Designing an antibody Fv against a Bet v 1 family protein

The target is a Bet v I/Major latex protein domain-containing protein from Fagales, a relative of the major birch pollen allergen.

Target sequence: MPVFGRLETEVAAKAPAYKFHEVNSKRIHETAKICPKYFQKIDLKEGEWGGEGSVTCWYFVIDGKAVMSREILEKVDNENQSVTYNVIGGVLKETYQSFKFIVQAIPKDEGSLVRWTLIYEKLNVDVPDPNAMLQFGTDVTAEIDAYLTQEELEKKTIA

The binder is an antibody Fv with a heavy chain (HC) and a light chain (LC).

Starting design: VH: EVQLLESGGGLVQPGGSLRLSCAASGFVNNDLRMSWVRQAPGKGLEWVSSINGRSGNTYYADSVKGRFTISRDNSKNTLYLQMNSLRAEDTAVYYCARGNSKNPRLSQALQVWGQGTTVTVSS VL: QAVLTQPASLSASPGASASLTCTLRSGISVGGYNIYWYQQKPGSPPQYLLRYYSDSDKQQGSGVPSRFSGSKDASANAGILLISGLQSEDEADYYCMIWQIIGFVFGGGTKLTVL

A model of the two together, with the target as the first chain:
Amino acid sequence: MPVFGRLETEVAAKAPAYKFHEVNSKRIHETAKICPKYFQKIDLKEGEWGGEGSVTCWYFVIDGKAVMSREILEKVDNENQSVTYNVIGGVLKETYQSFKFIVQAIPKDEGSLVRWTLIYEKLNVDVPDPNAMLQFGTDVTAEIDAYLTQEELEKKTIA
Amino acid sequence: EVQLLESGGGLVQPGGSLRLSCAASGFVNNDLRMSWVRQAPGKGLEWVSSINGRSGNTYYADSVKGRFTISRDNSKNTLYLQMNSLRAEDTAVYYCARGNSKNPRLSQALQVWGQGTTVTVSS
Amino acid sequence: QAVLTQPASLSASPGASASLTCTLRSGISVGGYNIYWYQQKPGSPPQYLLRYYSDSDKQQGSGVPSRFSGSKDASANAGILLISGLQSEDEADYYCMIWQIIGFVFGGGTKLTVL
């Protein structure tokens, strides 16, 4: 019965949680600049950047391979600094009937904790659990953290 | 169950082209993932390319991307691999493989293999 | 670092057991993958042996003797093919495989010698 599943990981980060949430909600259009190692480009197809119900195409690199995902921004929860994406096309739909990403930035006394939750239904039982996507989330978070930390340092140097 | 037979291998010079075919017979499900896997002399197995039978989307190993094209003709139950700009390192036995048409636990993996067709790239 | 690592060779006596390992690289957890095993004899295509995900989710290939079995060692991050009651015809190359997001990845293979 392993067709439906859920995976979760948490990534410790130096940047404050609200900065991560800004990237995942308001600054989506900057993602390829912020995280160029993993994202080649993001195209807005319907709606507006950061709007609930918007449709975007994400061109990204996972396991050294360039792939695409078509996603709908299902929910932006500013109170909990959480976003939910529903995958509606691209590489994941080749093997999953449904696939959602939930990314939550959680404040800590210093820095933050970024929680990735994957909720999925496999098309058939021989589809692996999406550990590659979970690792991708960890790697992306580290890259964003490095960018945000450097961006904040540059602000303090100027001010 | 499905049976697979590759053809189209041969001797070719570097920079040349070949087209491989894989004829499927028996109980054929054209919606399954269909794949090419190769094995260089004395070496291990290397995945080359797959096509999703339902969507038609194609995937390639980095070593062949831009040079090889996977395709299929469902009316003939045949999978193809067009190989262009061949290099000496493409020398291998090429297998087609796919999952079990009747077992959903093995429907998308590599349960059924052909006998292979040999490609030799030599000057 | 290779995605899947197998020892190049392994020897065992007739009647003994052989334990063939397939280690996933750091950052990839064996627990989330079906581990597929293939046997290949010289001059022949690979032959599917079995798939192992868990004790409750596994599958033996058609005609594959029950002395072939799969398992996982989570602490070693490895899939395992156990061949018990070794026979001379078990001498072959053995490959593990996993399905990643766009394609399949094979281990380098283990040559099993039955002495």

The site on the target includes a loop from Leu123 to Asp129, a helical stretch bearing Glu94 and Thr95, and a patch around Ile62, Asp63 and Lys65. Binder residues are marked HC or LC and numbered sequentially along each chain, not by an antibody scheme. All structures and binding effects here are computed predictions, with no experimental measurements behind them. Each variant is made from, and compared with, the current lead, meaning the best design so far.

Problem. LC Tyr33 rests against target Pro128. What does LC Tyr33Trp do?

Solution. Predicted binding is reduced. The variant has no reliable placement on the target, so any reason is an inference: the larger indole may not fit where tyrosine meets the proline.

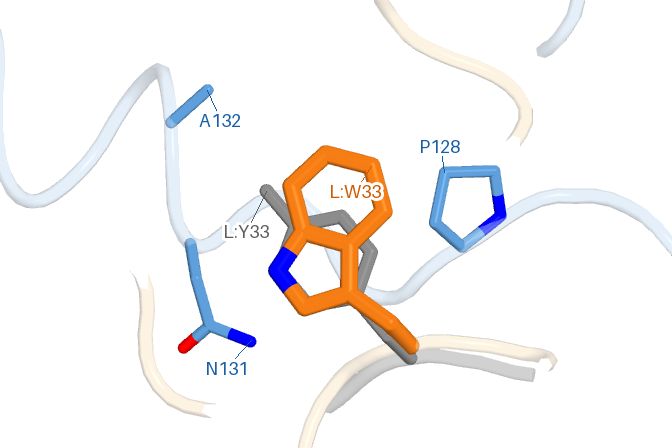
LC Tyr33Trp near target Pro128, Asn131 and Ala132, with the old side chain gray, the new one orange and target residues blue. The close-ups each come from a single predicted structure, whose polar contacts are dashed; the text counts only contacts that most of the models share.

Problem. HC Gln108 hydrogen-bonds to target Asp126 through its backbone. How does HC Gln108Tyr fare?

Solution. It ranks lower, and its binding geometry is uncertain. Tyrosine has the same backbone atoms, but its ring may shift the loop that presents them.

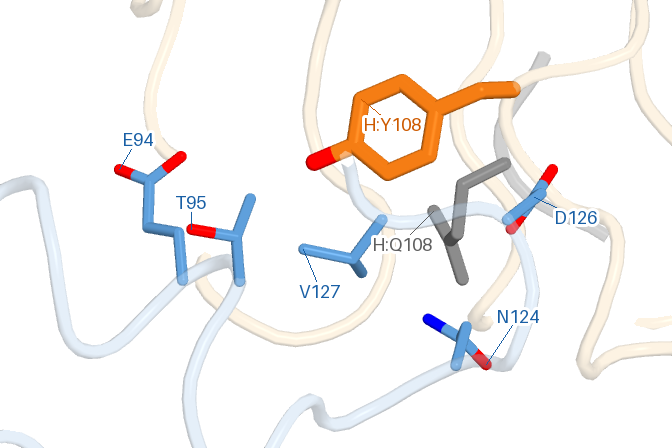
HC Gln108Tyr with target Glu94, Thr95 and Asp126.

Problem. HC Asn52, in CDR-H2, lies against target Glu94 and hydrogen-bonds to it. What follows from HC Asn52Asp?

Solution. Predicted affinity decreases, and no dependable complex emerges. Aspartate keeps the shape but trades a hydrogen-bond donor for a negative charge, which probably repels the glutamate.

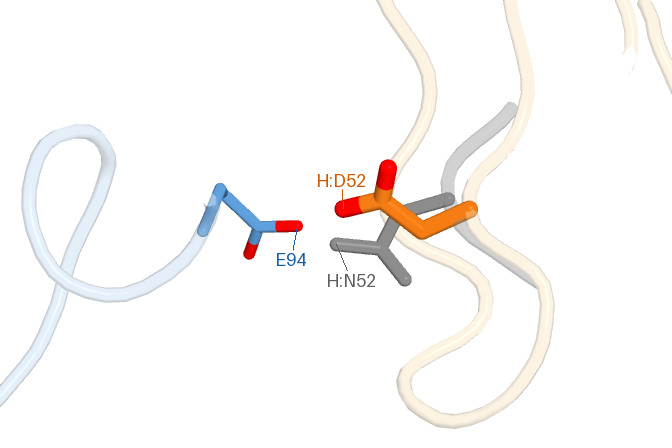
HC Asn52Asp overlaid on the earlier pose, beside target Glu94.

Problem. HC Pro104, in CDR-H3, only grazes target Asn124. What is the effect of HC Pro104Leu?

Solution. Predicted binding is greatly improved, and this becomes the current lead. Leucine also just grazes target Asn124, but contacts change elsewhere. HC Arg105 trades packing on target Val125 for a backbone-to-backbone hydrogen bond, and LC Asn34 also bonds to that valine's backbone. LC Tyr36 switches from the backbone of target Asp126 to its side chain, while LC Gln100 loses its bond to target Asp63. Removing proline's constraint may let the loop settle better.

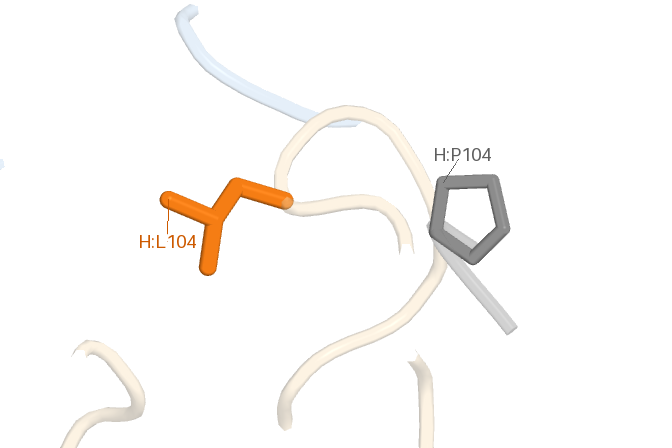
HC Pro104Leu with the two binders overlaid and no target residue near enough to draw.

Problem. HC Leu106 brushes target Asn124, Val125 and Asp126, and HC Ser107 hydrogen-bonds to that aspartate. Where does HC Leu106Pro/Ser107Asp rank?

Solution. It ranks far lower, without a trustworthy pose. The new aspartate may repel target Asp126, and proline may distort the loop, but their effects cannot be separated.

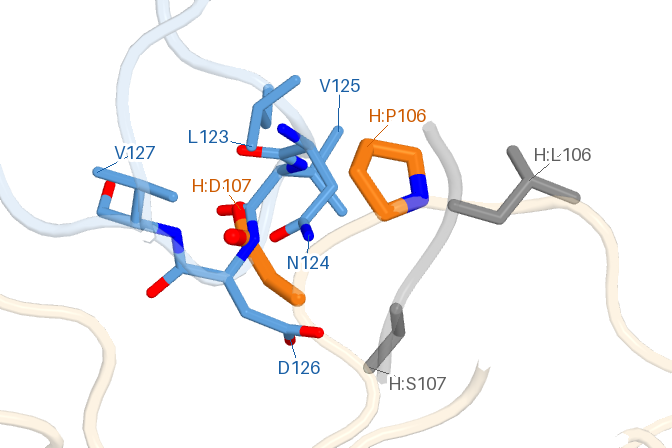
HC Leu106Pro/Ser107Asp overlaid on the earlier pose, along target Leu123 to Val127.

Problem. HC Leu106 skims the target loop, while LC Trp99, in CDR-L3, presses on target Thr95 and Asp126. What happens with HC Leu106Glu/LC Trp99Phe?

Solution. Predicted affinity increases, and both mutations are carried forward. LC Phe99 packs against target Thr95 and Pro128, HC Glu106 makes only glancing contact, and HC Arg105 loses its backbone bond to target Val125. The smaller ring may suit the proline surface, though this pair alone cannot assign credit.

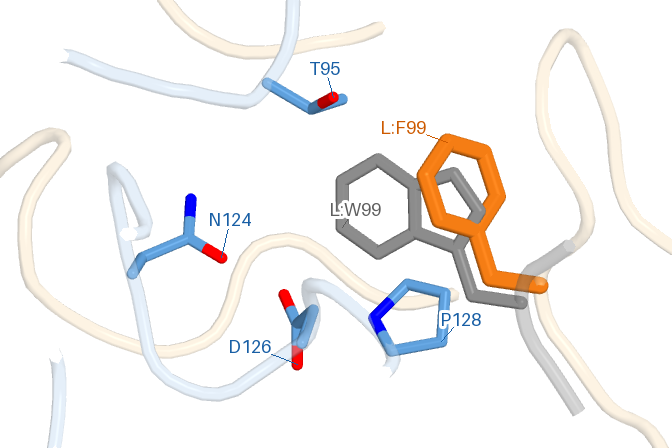
LC Trp99Phe with target Thr95, Asp126 and Pro128.

Problem. The framework residue LC Arg51 leans on target Val125, and LC Tyr53 packs against and hydrogen-bonds to target Asp129. How does LC Arg51Asn/Tyr53Leu compare?

Solution. Predicted binding is sharply reduced, with no clear docking arrangement. Leucine lacks the bonding hydroxyl and asparagine has less reach than arginine, so either could be responsible.

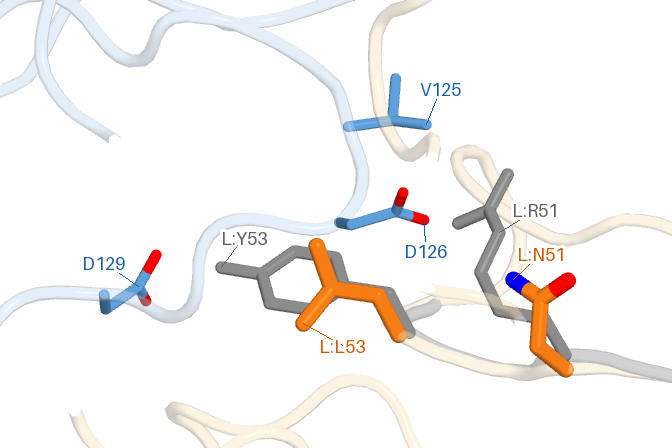
LC Arg51Asn/Tyr53Leu overlaid on the earlier pose, near target Val125, Asp126 and Asp129.

Problem. LC Arg51 contacts the nonpolar target Val125. What does LC Arg51Phe do on its own?

Solution. Predicted affinity decreases steeply, and the complex cannot be modelled with confidence. Hydrophobicity seems insufficient here; arginine's flexible reach, or its charge near target Asp126, may matter.

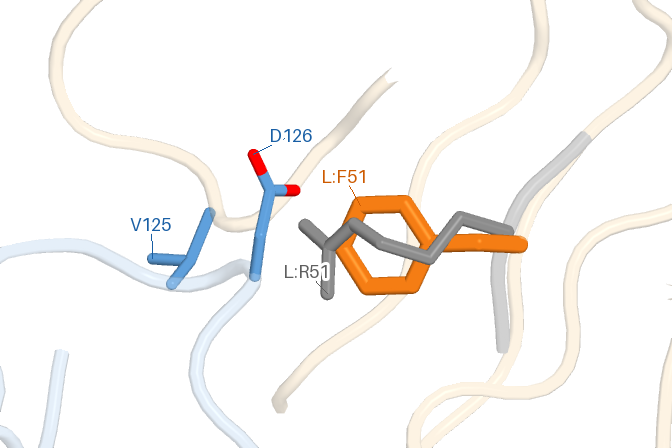
LC Arg51Phe overlaid on the earlier pose, near target Val125 and Asp126.

Problem. LC Ile101 nestles against target Ile62 and Val91. What results from LC Ile101Lys?

Solution. The variant ranks much lower and has no convincing placement. Burying a charge against these nonpolar residues is probably costly.

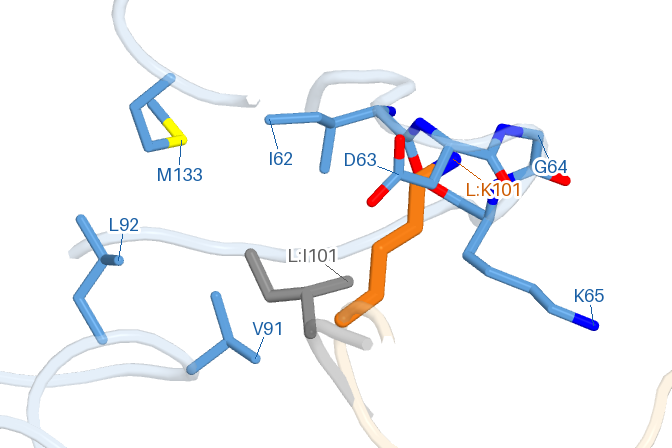
LC Ile101Lys overlaid on the earlier pose, near target Ile62, Lys65 and Val91.

Problem. LC Gly32, in CDR-L1, shares a backbone-to-backbone hydrogen bond with target Asp129. How does LC Gly32Leu fare?

Solution. Predicted binding is strongly reduced, leaving the pose in doubt. A side chain may obstruct the close approach of the backbones, or disfavor a conformation open to glycine.

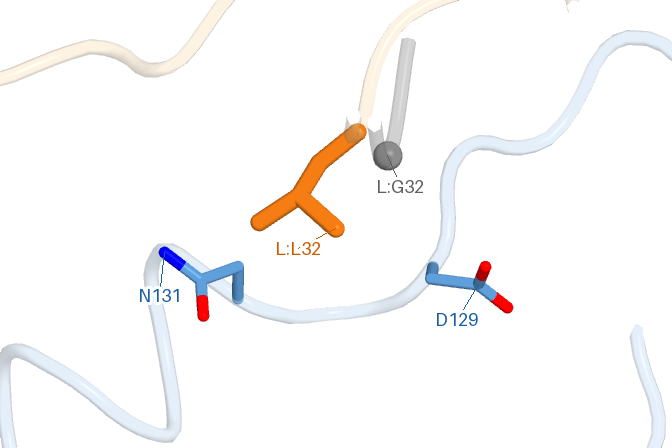
LC Gly32Leu with target Asp129 and Asn131.

Problem. LC Gly32 bonds to the backbone of target Asp129, while LC Gln100 scarcely reaches target Asp63. What about LC Gly32Ala/Gln100Ser?

Solution. This pair ranks far lower and yields no reliable complex. Even a methyl group may be too much at LC position 32, although the serine could also contribute.

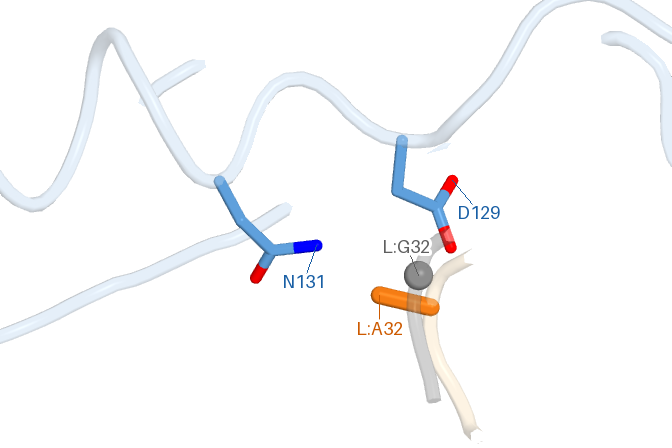
LC Gly32Ala with target Asp129 and Asn131.

Problem. LC Phe99 sits against target Thr95 and Pro128. What does the reversion LC Phe99Trp do?

Solution. Predicted affinity decreases. Tryptophan keeps target Thr95 but contacts Asp126 in place of Pro128. At target Glu94, HC Tyr59 loses a hydrogen bond and HC Asn52 gains packing. Since HC Glu106 stays fixed, this isolates a preference for phenylalanine, plausibly for its fit against the proline.

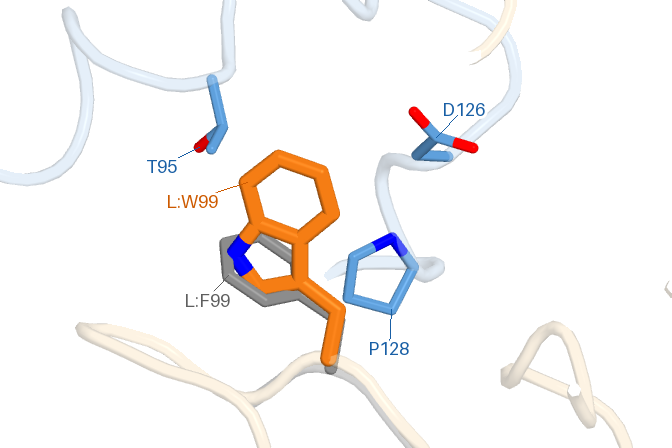
LC Phe99Trp with target Thr95, Asp126 and Pro128.

Problem. LC Tyr36 lies against target Asp126 and hydrogen-bonds to it. Where does LC Tyr36Ser rank?

Solution. It ranks much lower, with its placement unresolved. Serine keeps a hydroxyl but is probably too short to deliver it or to replace the ring's packing.

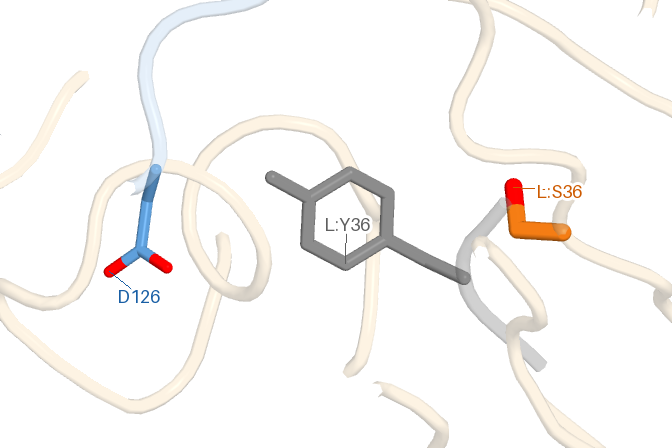
LC Tyr36Ser beside target Asp126.

Problem. LC Gln100 makes only faint contact with target Asp63. What follows from LC Gln100Tyr?

Solution. Predicted binding is improved, making this the current lead. The tyrosine packs against and hydrogen-bonds to target Asp63, which also gains a salt bridge with LC Arg25. LC Ile101 adds packing on target Lys65, as does HC Asn52 on target Glu94, while HC Asp62 loses a salt bridge to that lysine. The longer, stiffer side chain likely spans a gap that glutamine bridges poorly.

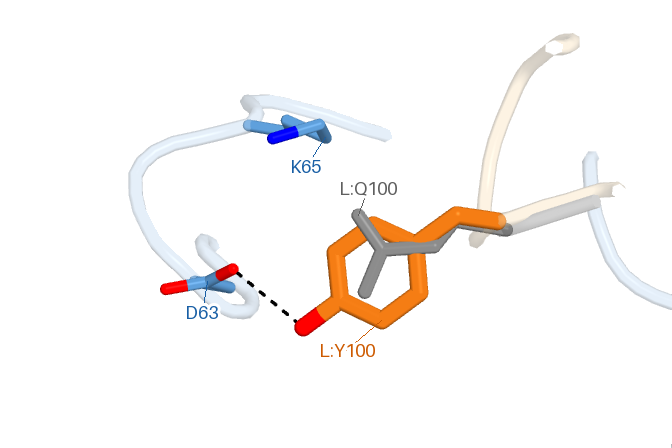
LC Gln100Tyr with target Asp63 and Lys65.

Problem. HC Asn52 and HC Ser107 hydrogen-bond to target Glu94 and Asp126, respectively. How does HC Asn52Lys/Ser107His compare?

Solution. Predicted affinity decreases markedly, and no credible pose is found. Although lysine complements an acid in charge, either larger residue may crowd a closely spaced hydrogen-bond network.

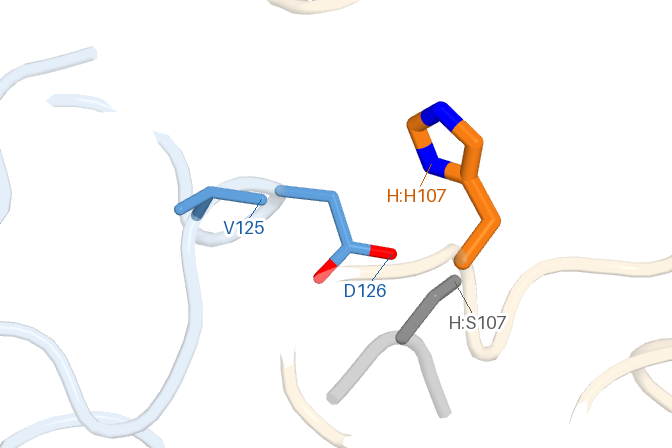
HC Ser107His with target Val125 and Asp126.

Problem. LC Arg51 still rests on target Val125. What is the effect of LC Arg51Val?

Solution. Predicted binding is greatly reduced. The new valine holds no consistent target contact, although HC Arg105 regains its backbone bond to target Val125. Together with the phenylalanine result, this suggests a need for arginine's length, flexibility or charge.

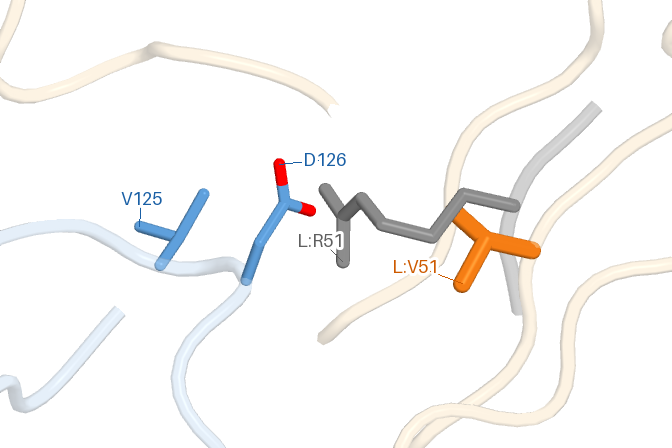
LC Arg51Val with target Val125 and Asp126.

Problem. LC Gly32 bonds to the backbone of target Asp129, and LC Ile101 now touches target Ile62 and Lys65. What happens with LC Gly32Gln/Ile101Asn?

Solution. The variant ranks far lower, with no well-defined complex. Crowding at the glycine site and lost nonpolar packing are both plausible causes.

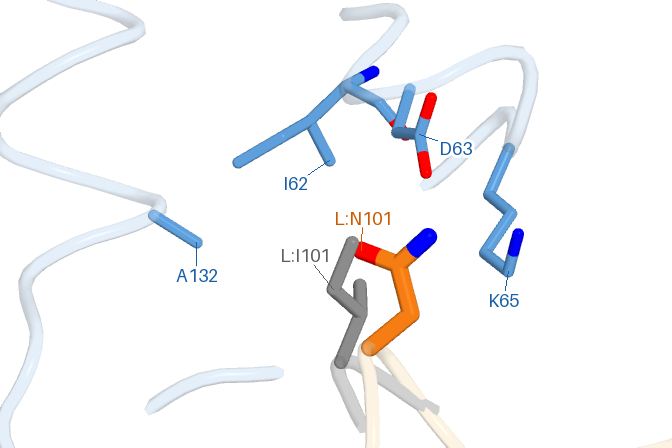
LC Ile101Asn overlaid on the earlier pose, near target Ile62, Asp63 and Lys65.

The best design overall carries HC Pro104Leu/Leu106Glu and LC Trp99Phe/Gln100Tyr. It ranks far higher than the start, and its interface is predicted with confidence.

Final design: VH: EVQLLESGGGLVQPGGSLRLSCAASGFVNNDLRMSWVRQAPGKGLEWVSSINGRSGNTYYADSVKGRFTISRDNSKNTLYLQMNSLRAEDTAVYYCARGNSKNLRESQALQVWGQGTTVTVSS VL: QAVLTQPASLSASPGASASLTCTLRSGISVGGYNIYWYQQKPGSPPQYLLRYYSDSDKQQGSGVPSRFSGSKDASANAGILLISGLQSEDEADYYCMIFYIIGFVFGGGTKLTVL

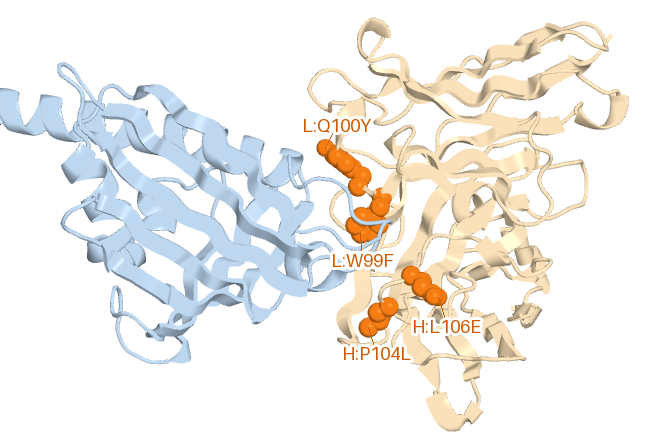
The whole final complex, with the target pale blue, the binder pale orange and side chains that differ from the start as orange spheres.

The predictions favor a binder that surrounds this target's acidic residues with well-placed, mostly neutral hydrogen-bond donors. Target Glu94 takes HC Asn52, Ser55, Asn57 and Tyr59. Target Asp126 takes HC Ser107, the backbone of HC Gln108 and Ala109, and LC Asn34 and Tyr36. Target Asp129 pairs with LC Tyr53 and the backbone of LC Gly32, and target Asp63 with LC Tyr100 and Arg25.

Around these bonds, the favored packing comes from LC Tyr33 and Phe99 on target Pro128, the long LC Arg51 on target Val125, and the nonpolar LC Ile101 on target Ile62. Leucine is preferred to proline at HC position 104. In the final model it lies against target Leu123, while HC Arg105 forms a salt bridge with target Glu121. The separate value of HC Glu106 is unknown.

The predictions argue against tryptophan at LC 33 or 99, tyrosine at HC 108, a side chain at LC 32, lysine at LC 101, and replacing LC Tyr36 or Arg51. They also disfavor acidic or larger residues at HC 52 and 107, though much of that evidence comes from paired mutations.